The surface this nanobody covers is a helix and its neighboring loops, with exposed leucines flanked by charged side chains and stretches of accessible backbone. It belongs to a methylated-DNA-[protein]-cysteine S-methyltransferase DNA binding domain-containing protein from the Microgenomates group. All structures and binding effects described here come from computation, not experiment.

Target: MQDQLKQRIIEIVKKIPAGKVATYGQIAEMVGIRDARMVARAISGNEDPEIPCHRLVKADGLLALNYSKGDWREDRKKLLLEGVGFLAERRVDLERSRCEY

Starting nanobody: QVQLQESGGGLVQAGGSLRLSCAASGTIGSDYVDGWYRQAPGKQREWVAGILTDGDSDYADFVKGRFTISRDNAKNTVFLQMNSLKPEDTAVYYCNRRRDLESPEPGPWGKGTQVTVSS

Computed backbone of the complex, before any changes:
Amino acid sequence: MQDQLKQRIIEIVKKIPAGKVATYGQIAEMVGIRDARMVARAISGNEDPEIPCHRLVKADGLLALNYSKGDWREDRKKLLLEGVGFLAERRVDLERSRCEY
Amino acid sequence: QVQLQESGGGLVQAGGSLRLSCAASGTIGSDYVDGWYRQAPGKQREWVAGILTDGDSDYADFVKGRFTISRDNAKNTVFLQMNSLKPEDTAVYYCNRRRDLESPEPGPWGKGTQVTVSS
């Protein structure tokens, strides 16, 4: 069961387009779980470049401390290059850049 | 404040090349992001490539290895070199420049430049 949940989470995350972000809560809702931290655990330590973990943010648009290839500054650079908007150094403009499901 | 003008589009056969230009005028400060986007009929605008003021760049997977973004700071111009063009690259191409603490929308989108790739 948890392996199937992890794979469902990964499949959804892989489809977040460049230039958009999704919140951990959005992914949790899509897979039918209440605890968004389970989404973070499913992708924690990811080394697969096909999984765009930098496109996941906290509920208020804040960049998480993502351990996949560096700190939040690397995620910020990737998102900036993809055209994602920011309201502050570590906060994404969700009104403009949130992926719609 | 920033005015952008795209040019360099046209009709080209598959496998061909085009170089798009984005001339910027006006000022926006020192920390900005330049990007190229495209929109095919009936589809949403999608990100193609981006470049930071320090020269770091990145590309959408569907153009990686075929397209190169660059900037000539003296001319305040951003380029997109498009090689090995495919019919699915057919779209209107837009450039955008924004400060890194702003969203691209409602950023000024120009009229774009049409790229048509025939097979």

Numbering runs sequentially along each chain, without an antibody scheme. At the start, the binder's Val33 (CDR1), Trp47 (framework) and Leu52 (CDR2) cover the target's Leu80 and Leu81, while CDR3 reaches toward the target's Gly83 and Arg96. Each step makes replacements in the working design, the best so far, and is compared with it.

How does binding shift, if at all, with L52W and D100E?

Result: Predicted binding falls sharply. The binder's Leu52 rests against target Lys77 and Leu81, and its Asp100, in CDR3, forms a salt bridge with target Arg76. Both replacements are larger and may crowd the site, but the variant has no reliable pose to inspect.

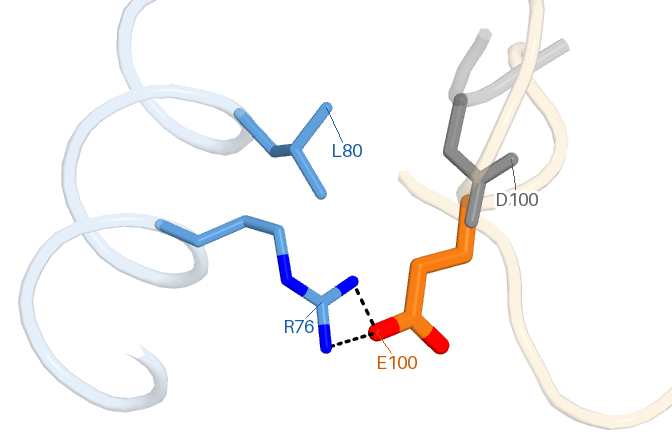
D100E beside target Arg76 and Leu80, with the old side chain gray, the new one orange and target residues blue. Each close-up shows one of several predicted models, with close polar atoms joined by dashes; the text counts only contacts that most of the models share.

Should L52V, D56G and L101S go into the affinity-maturation round?

Result: No; they are predicted to undermine binding severely. They shorten the binder's contact with target Leu81, remove a salt bridge to target Lys77 and take away the leucine lying against target Ala88. No dependable complex emerges to show which matters most.

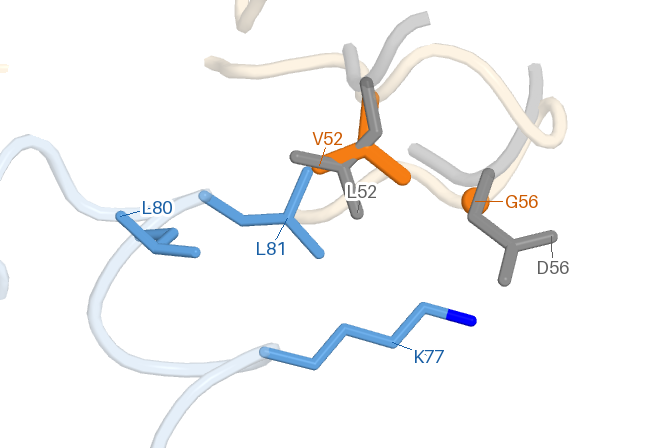
L52V and D56G near target Lys77, Leu80 and Leu81.

What is the verdict on D56S, L101G and P106E: tighter, looser or the same?

Result: Tighter, as modelled. Binder Glu106 forms a salt bridge with target Arg96, which proline only grazed. Gly101 trades the Ala88 contact for a backbone hydrogen bond with target Phe86, while Ser56 gives up its bridge to Lys77. The new CDR3 bonds plausibly outweigh the losses, and all three replacements enter the working design.

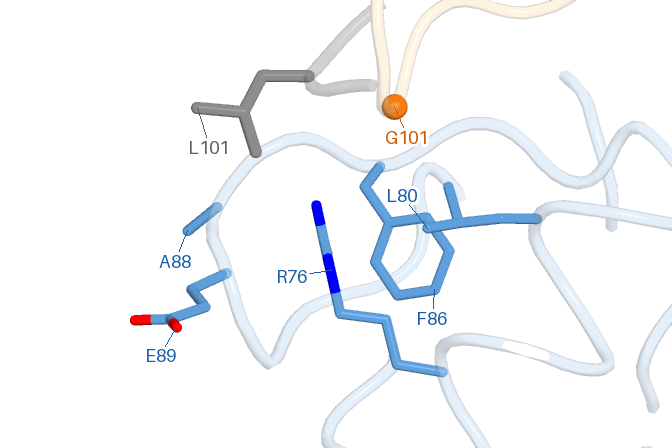
L101G among target residues including Leu80, Phe86 and Ala88.

Which way does binding move with I51D, D54T and E106D?

Result: Downward, in the prediction. Binder Asp106 still pairs with target Arg96, and position 51 stays marginal. Thr54, however, loses the salt bridge that Asp54 makes with target Lys77, and the binder's Val33 slips off Leu80. Those losses are likelier causes than the shorter acid.

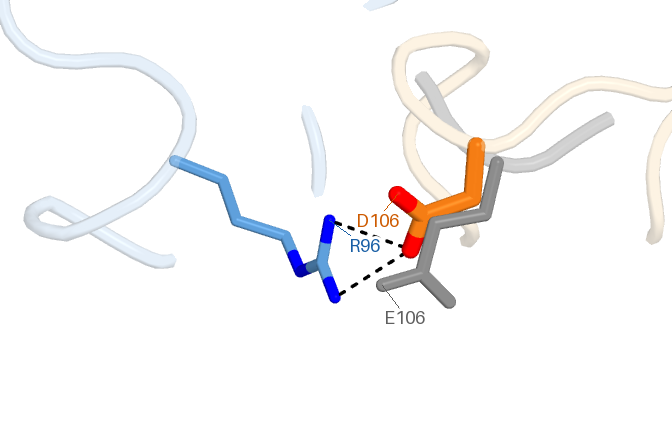
E106D beside target Arg96.

Do S57R, R98G and S103M belong in the maturation round?

Result: No; expected binding is far weaker. The binder's two serines sit at the fringe of the interface, whereas its Arg98 hydrogen-bonds to the backbone of target Leu80. Glycine cannot supply that side-chain bond, a reasonable suspect, though the variant's placement is uncertain.

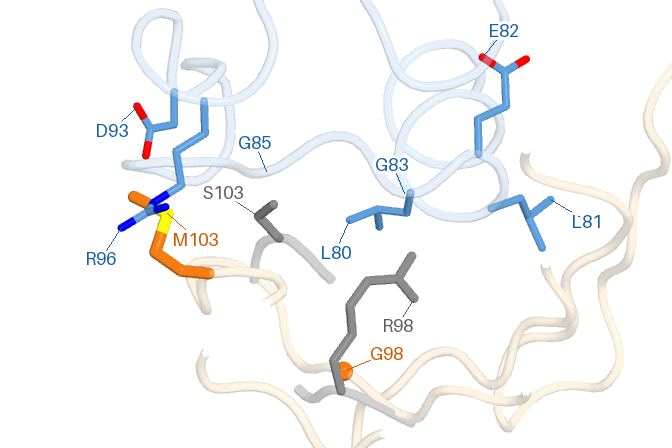
S103M and R98G overlaid on the earlier pose, near target Leu80, Gly83 and Arg96.

Tighter, looser or unchanged with R98D and P104A?

Result: Much looser, by prediction, with no trustworthy pose. Binder Pro104 normally lies against target Gly83. Arg98 points toward the end of a target helix, where exposed carbonyl oxygens generally welcome a positive hydrogen-bond donor, so aspartate is probably a poor match.

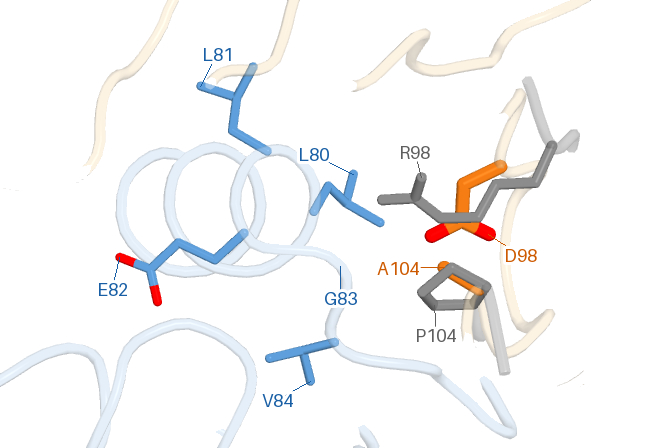
R98D and P104A overlaid on the earlier pose, near target Leu80, Gly83 and Val84.

What happens to binding with L52F, S56N and S57R?

Result: The computed binding drops steeply. All three enlarge CDR2 side chains facing target Leu81, though only Leu52 makes substantial contact beforehand. Crowding is possible, but there is no settled pose to confirm it.

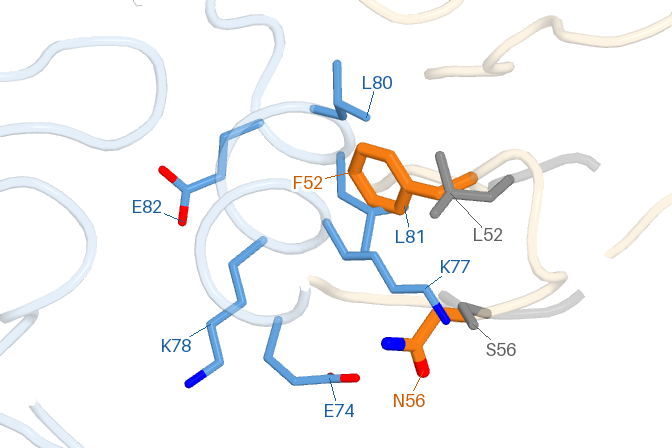
L52F and S56N overlaid on the earlier pose, near target Lys77, Leu80 and Leu81.

Should S57A and G101Y be taken into maturation?

Result: No; they appear to weaken modelled binding greatly. Binder position 57 skims target Leu81 as before, but Tyr101 loses glycine's backbone hydrogen bond to target Phe86 and offers little contact in return. A large ring may hinder the loop's close approach.

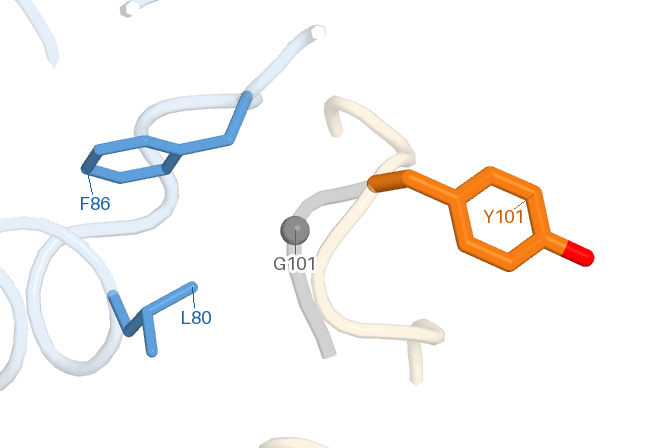
G101Y beside target Leu80 and Phe86.

What is the call on G50D, D100T and E105I: tighter, looser or the same?

Result: Far looser, as predicted. The binder loses the acids that pair with target Arg76 and Arg96, and gains a charge in CDR2 beside greasy target Leu81. With no credible pose, these effects cannot be separated.

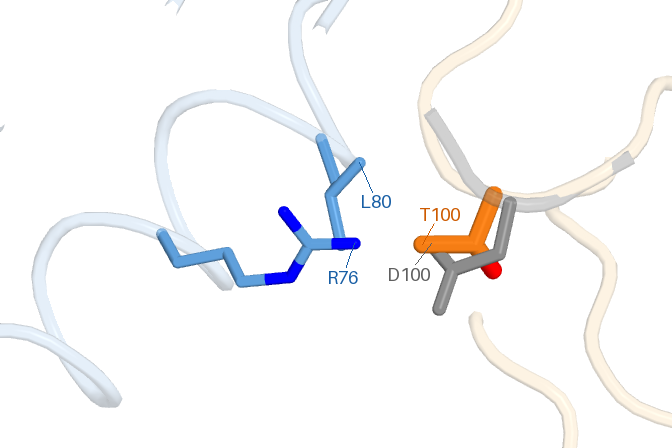
D100T overlaid on the earlier pose, near target Arg76 and Leu80.

How does binding respond to S57T and G101S?

Result: It barely shifts in the prediction. Binder Thr57 remains peripheral. Ser101 loses the backbone bond to target Phe86, but neighboring Asp100 picks it up, and Arg98 gains contacts with target Gly83 and Val84. The loop seems able to accommodate a small side chain here. The working design stays as it is.

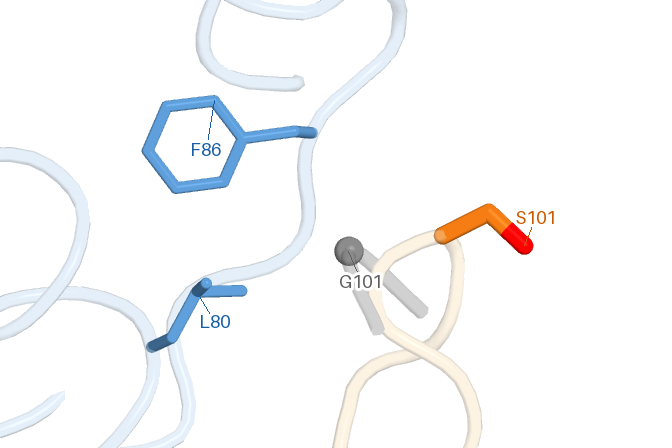
G101S beside target Leu80 and Phe86.

Are G50T and D54S worth including in maturation?

Result: No; the predicted loss of binding is large. Threonine adds bulk where binder Gly50 just reaches target Leu81, and serine removes the charge that pairs with target Lys77. Either could matter, and the variant cannot be placed with confidence.

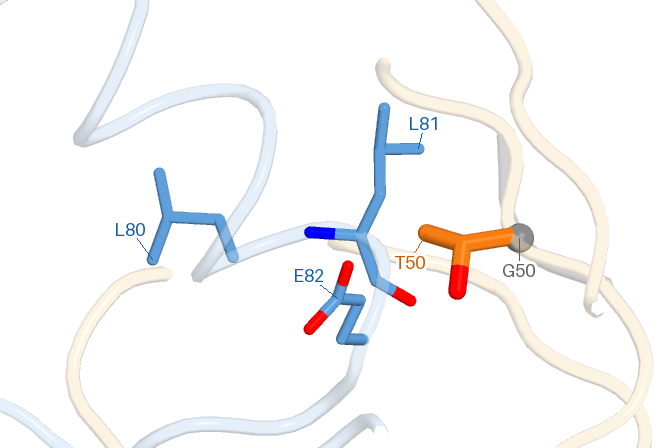
G50T overlaid on the earlier pose, near target Leu80, Leu81 and Glu82.

Do S56D, D58P and D100L make binding tighter, looser or no different?

Result: Much looser, in the model, and without a convincing pose. Binder Asp56 restores a starting residue, while Leu100 removes the bridge to target Arg76. Pro58 eliminates an acid near target Glu82, but proline may also distort the strand that lies against Leu81.

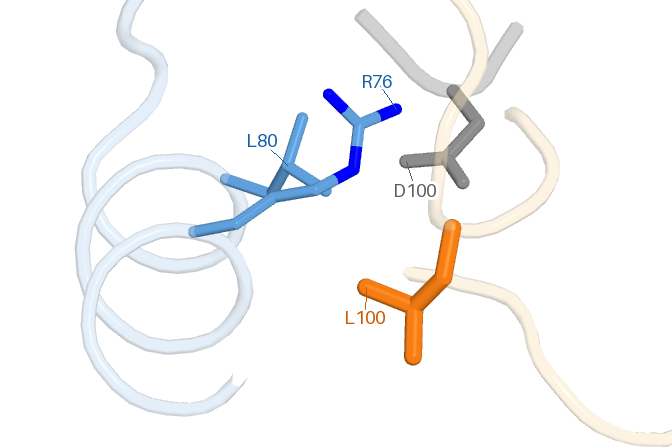
D100L beside target Arg76 and Leu80.

Does binding shift with V33S and S57F?

Result: Predicted binding stays about level. Binder Ser33 lets go of target Leu80, and Phe57 adds little despite its size. Other residues seem to compensate: the binder's Leu52 moves onto Leu80, Ser56 hydrogen-bonds to target Lys77 and Tyr37 to the backbone of target Glu82, although the Arg76 bridge disappears. Neither replacement is kept.

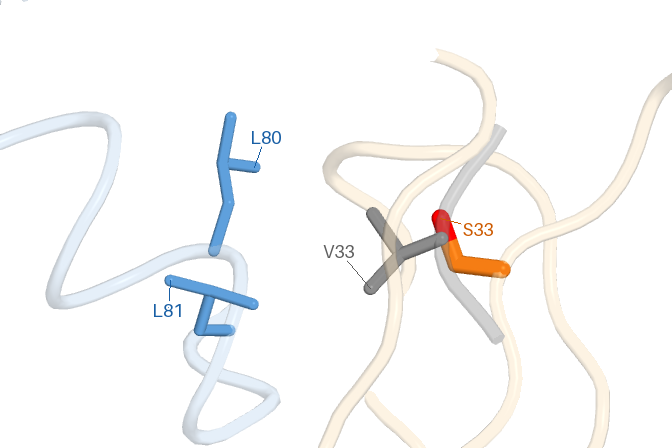
V33S beside target Leu80 and Leu81.

Should maturation include D58K, R98Q and P104A?

Result: No; they are expected to weaken binding. Binder Lys58 contacts target Glu82 but approaches the like-charged target Arg55, and Gln98 touches Leu80 without arginine's hydrogen bond. The pose shifts, bringing Ala104 against target Phe86 and breaking three more binder links: Trp47 to Leu81, Asp54 to Lys77 and Gly101 to Phe86.

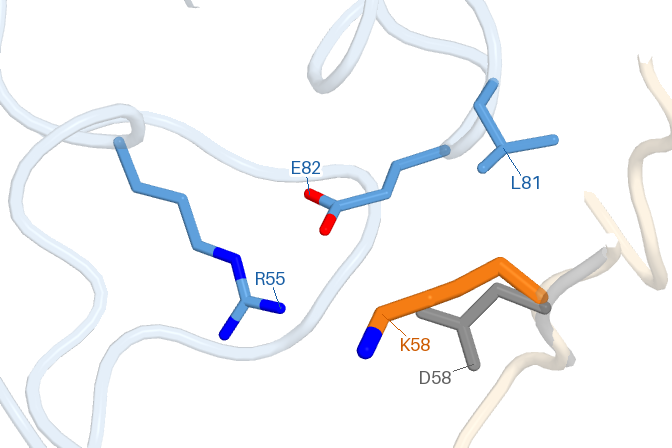
D58K near target Arg55, Leu81 and Glu82, with the old binder overlaid on the new pose.

What is the verdict on L52F and E106W?

Result: Far looser, computationally. Tryptophan cannot maintain the binder's salt bridge from position 106 to target Arg96, and phenylalanine may fit poorly against target Lys77 and Leu81. Every variant so far with a ring at 52 lacks a reliable pose, though each carries other changes.

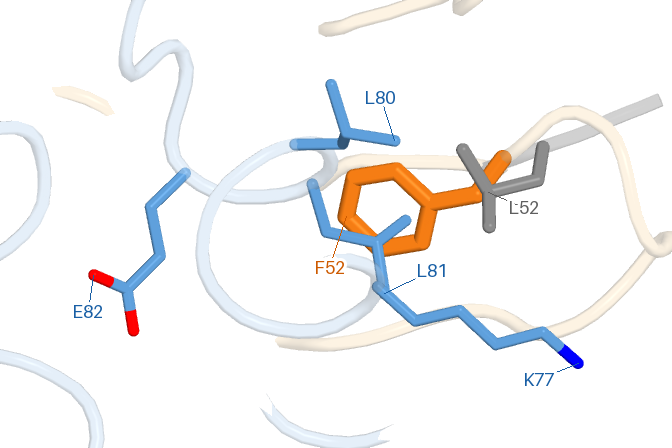
L52F overlaid on the earlier pose, near target Lys77, Leu80 and Leu81.

How do D100P and E105D affect binding?

Result: They shift predicted binding upward. Binder Pro100 stays against target Leu80 but loses the bridge to Arg76, and the shorter Asp105 hardly reaches target Arg96. The contacts do not explain the gain; proline may stiffen CDR3 in a useful shape. Both replacements join the working design.

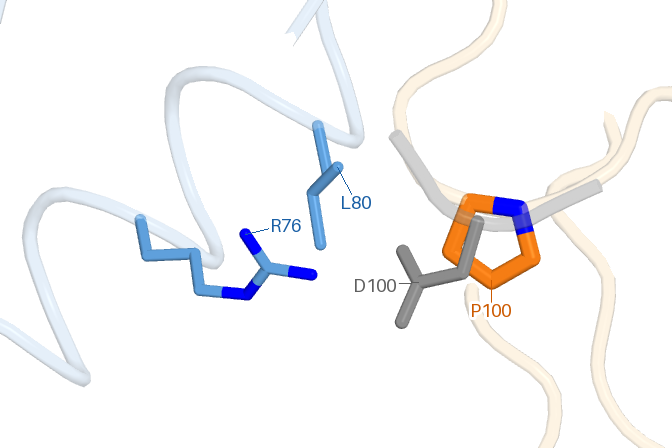
D100P beside target Arg76 and Leu80.

Should V33S and G50S advance to maturation?

Result: No; modelled binding suffers badly, and no firm pose emerges. Both binder positions lightly touch the target's leucine patch. Since V33S was tolerated in an earlier combination, suspicion falls on position 50, where even serine may be too large.

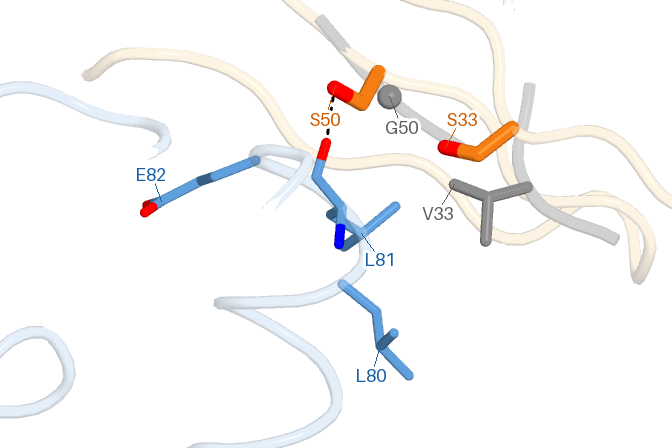
G50S and V33S near target Leu80, Leu81 and Glu82.

Is binding tighter, looser or the same with L52G and G101N?

Result: Looser, in the prediction. Binder Gly52 gives up leucine's close fit against target Lys77 and Leu81. Asn101 loses the backbone bond to target Phe86, but Pro100 takes it over, so the missing leucine is the more plausible cause.

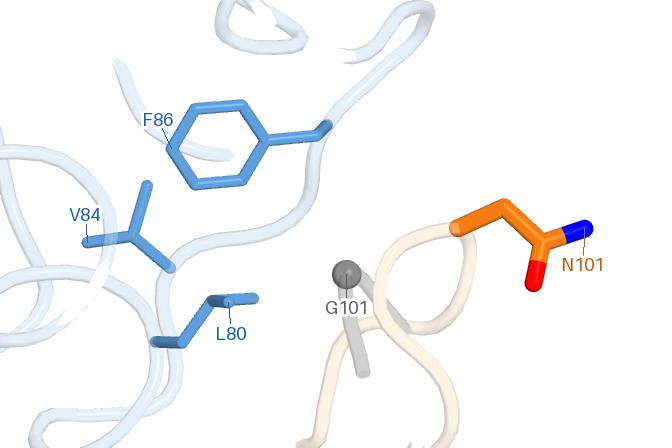
G101N near target Leu80, Val84 and Phe86.

Where does binding go with D58G and P104A?

Result: Upward, as computed. Binder Gly58 removes a negative charge near target Glu82. Ala104, with a backbone NH that proline lacks, now hydrogen-bonds to target Gly83. The binder's Arg98 gains contacts with Gly83 and Val84, while Pro100 leaves Leu80 and takes over the Phe86 bond from Gly101. Both replacements are kept, and either may contribute. The earlier variants containing P104A also lacked Arg98, which may account for their poorer showing.

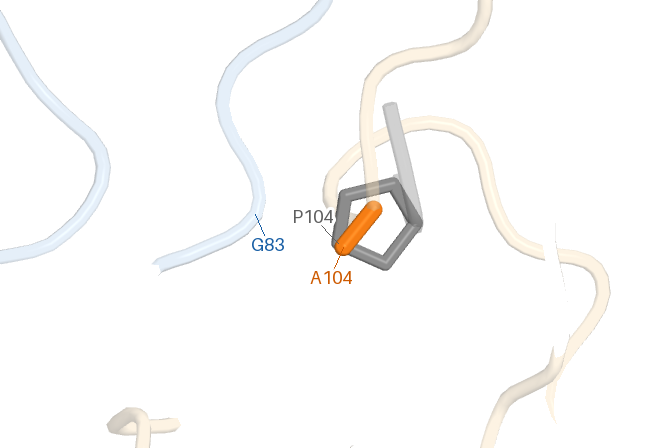
P104A beside target Gly83.

That design is the overall best, carrying D56S, D58G, D100P, L101G, P104A, E105D and P106E. It is predicted to bind far better than the starting nanobody, with a confidently modelled interface.

Final nanobody: QVQLQESGGGLVQAGGSLRLSCAASGTIGSDYVDGWYRQAPGKQREWVAGILTDGSSGYADFVKGRFTISRDNAKNTVFLQMNSLKPEDTAVYYCNRRRPGESADEGPWGKGTQVTVSS

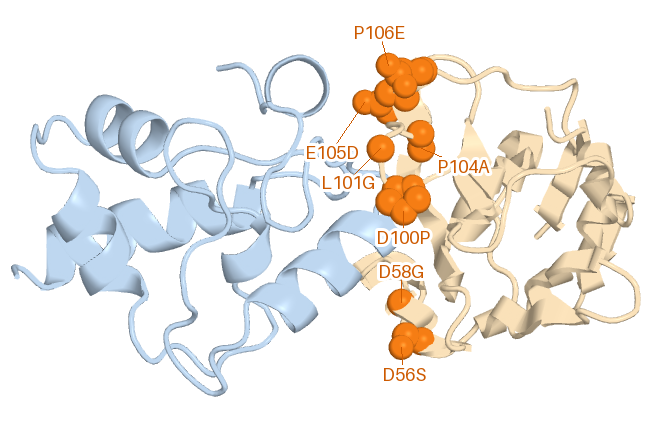
The final complex, with the target pale blue, the binder pale orange and side chains that differ from the start as orange spheres.

So what does this target want? Because the replacements came in groups, the preferences are inferences. The predictions favor a hydrophobic cover for target Leu80 and Leu81, supplied by the binder's Trp47, Leu52 and, less critically, Val33. They also favor hydrogen bonds to the target's backbone: binder Trp47 to Leu81, Arg98 to Leu80 and Val84, Ala104 to Gly83 and Pro100 to Phe86. Around the rim, acids suit the target's positive residues, with binder Asp54 meeting Lys77, Glu106 meeting Arg96 and, in the final model, Asp105 meeting Lys20. A bridge to target Arg76 appears dispensable.

The predictions lean against replacing the binder's Arg98 or Asp54, adding any side chain at Gly50, resizing Leu52 or putting bulk at 101, where glycine or serine fits. At binder position 58, between the target's Glu82 and Arg55, they favor uncharged glycine over either charge.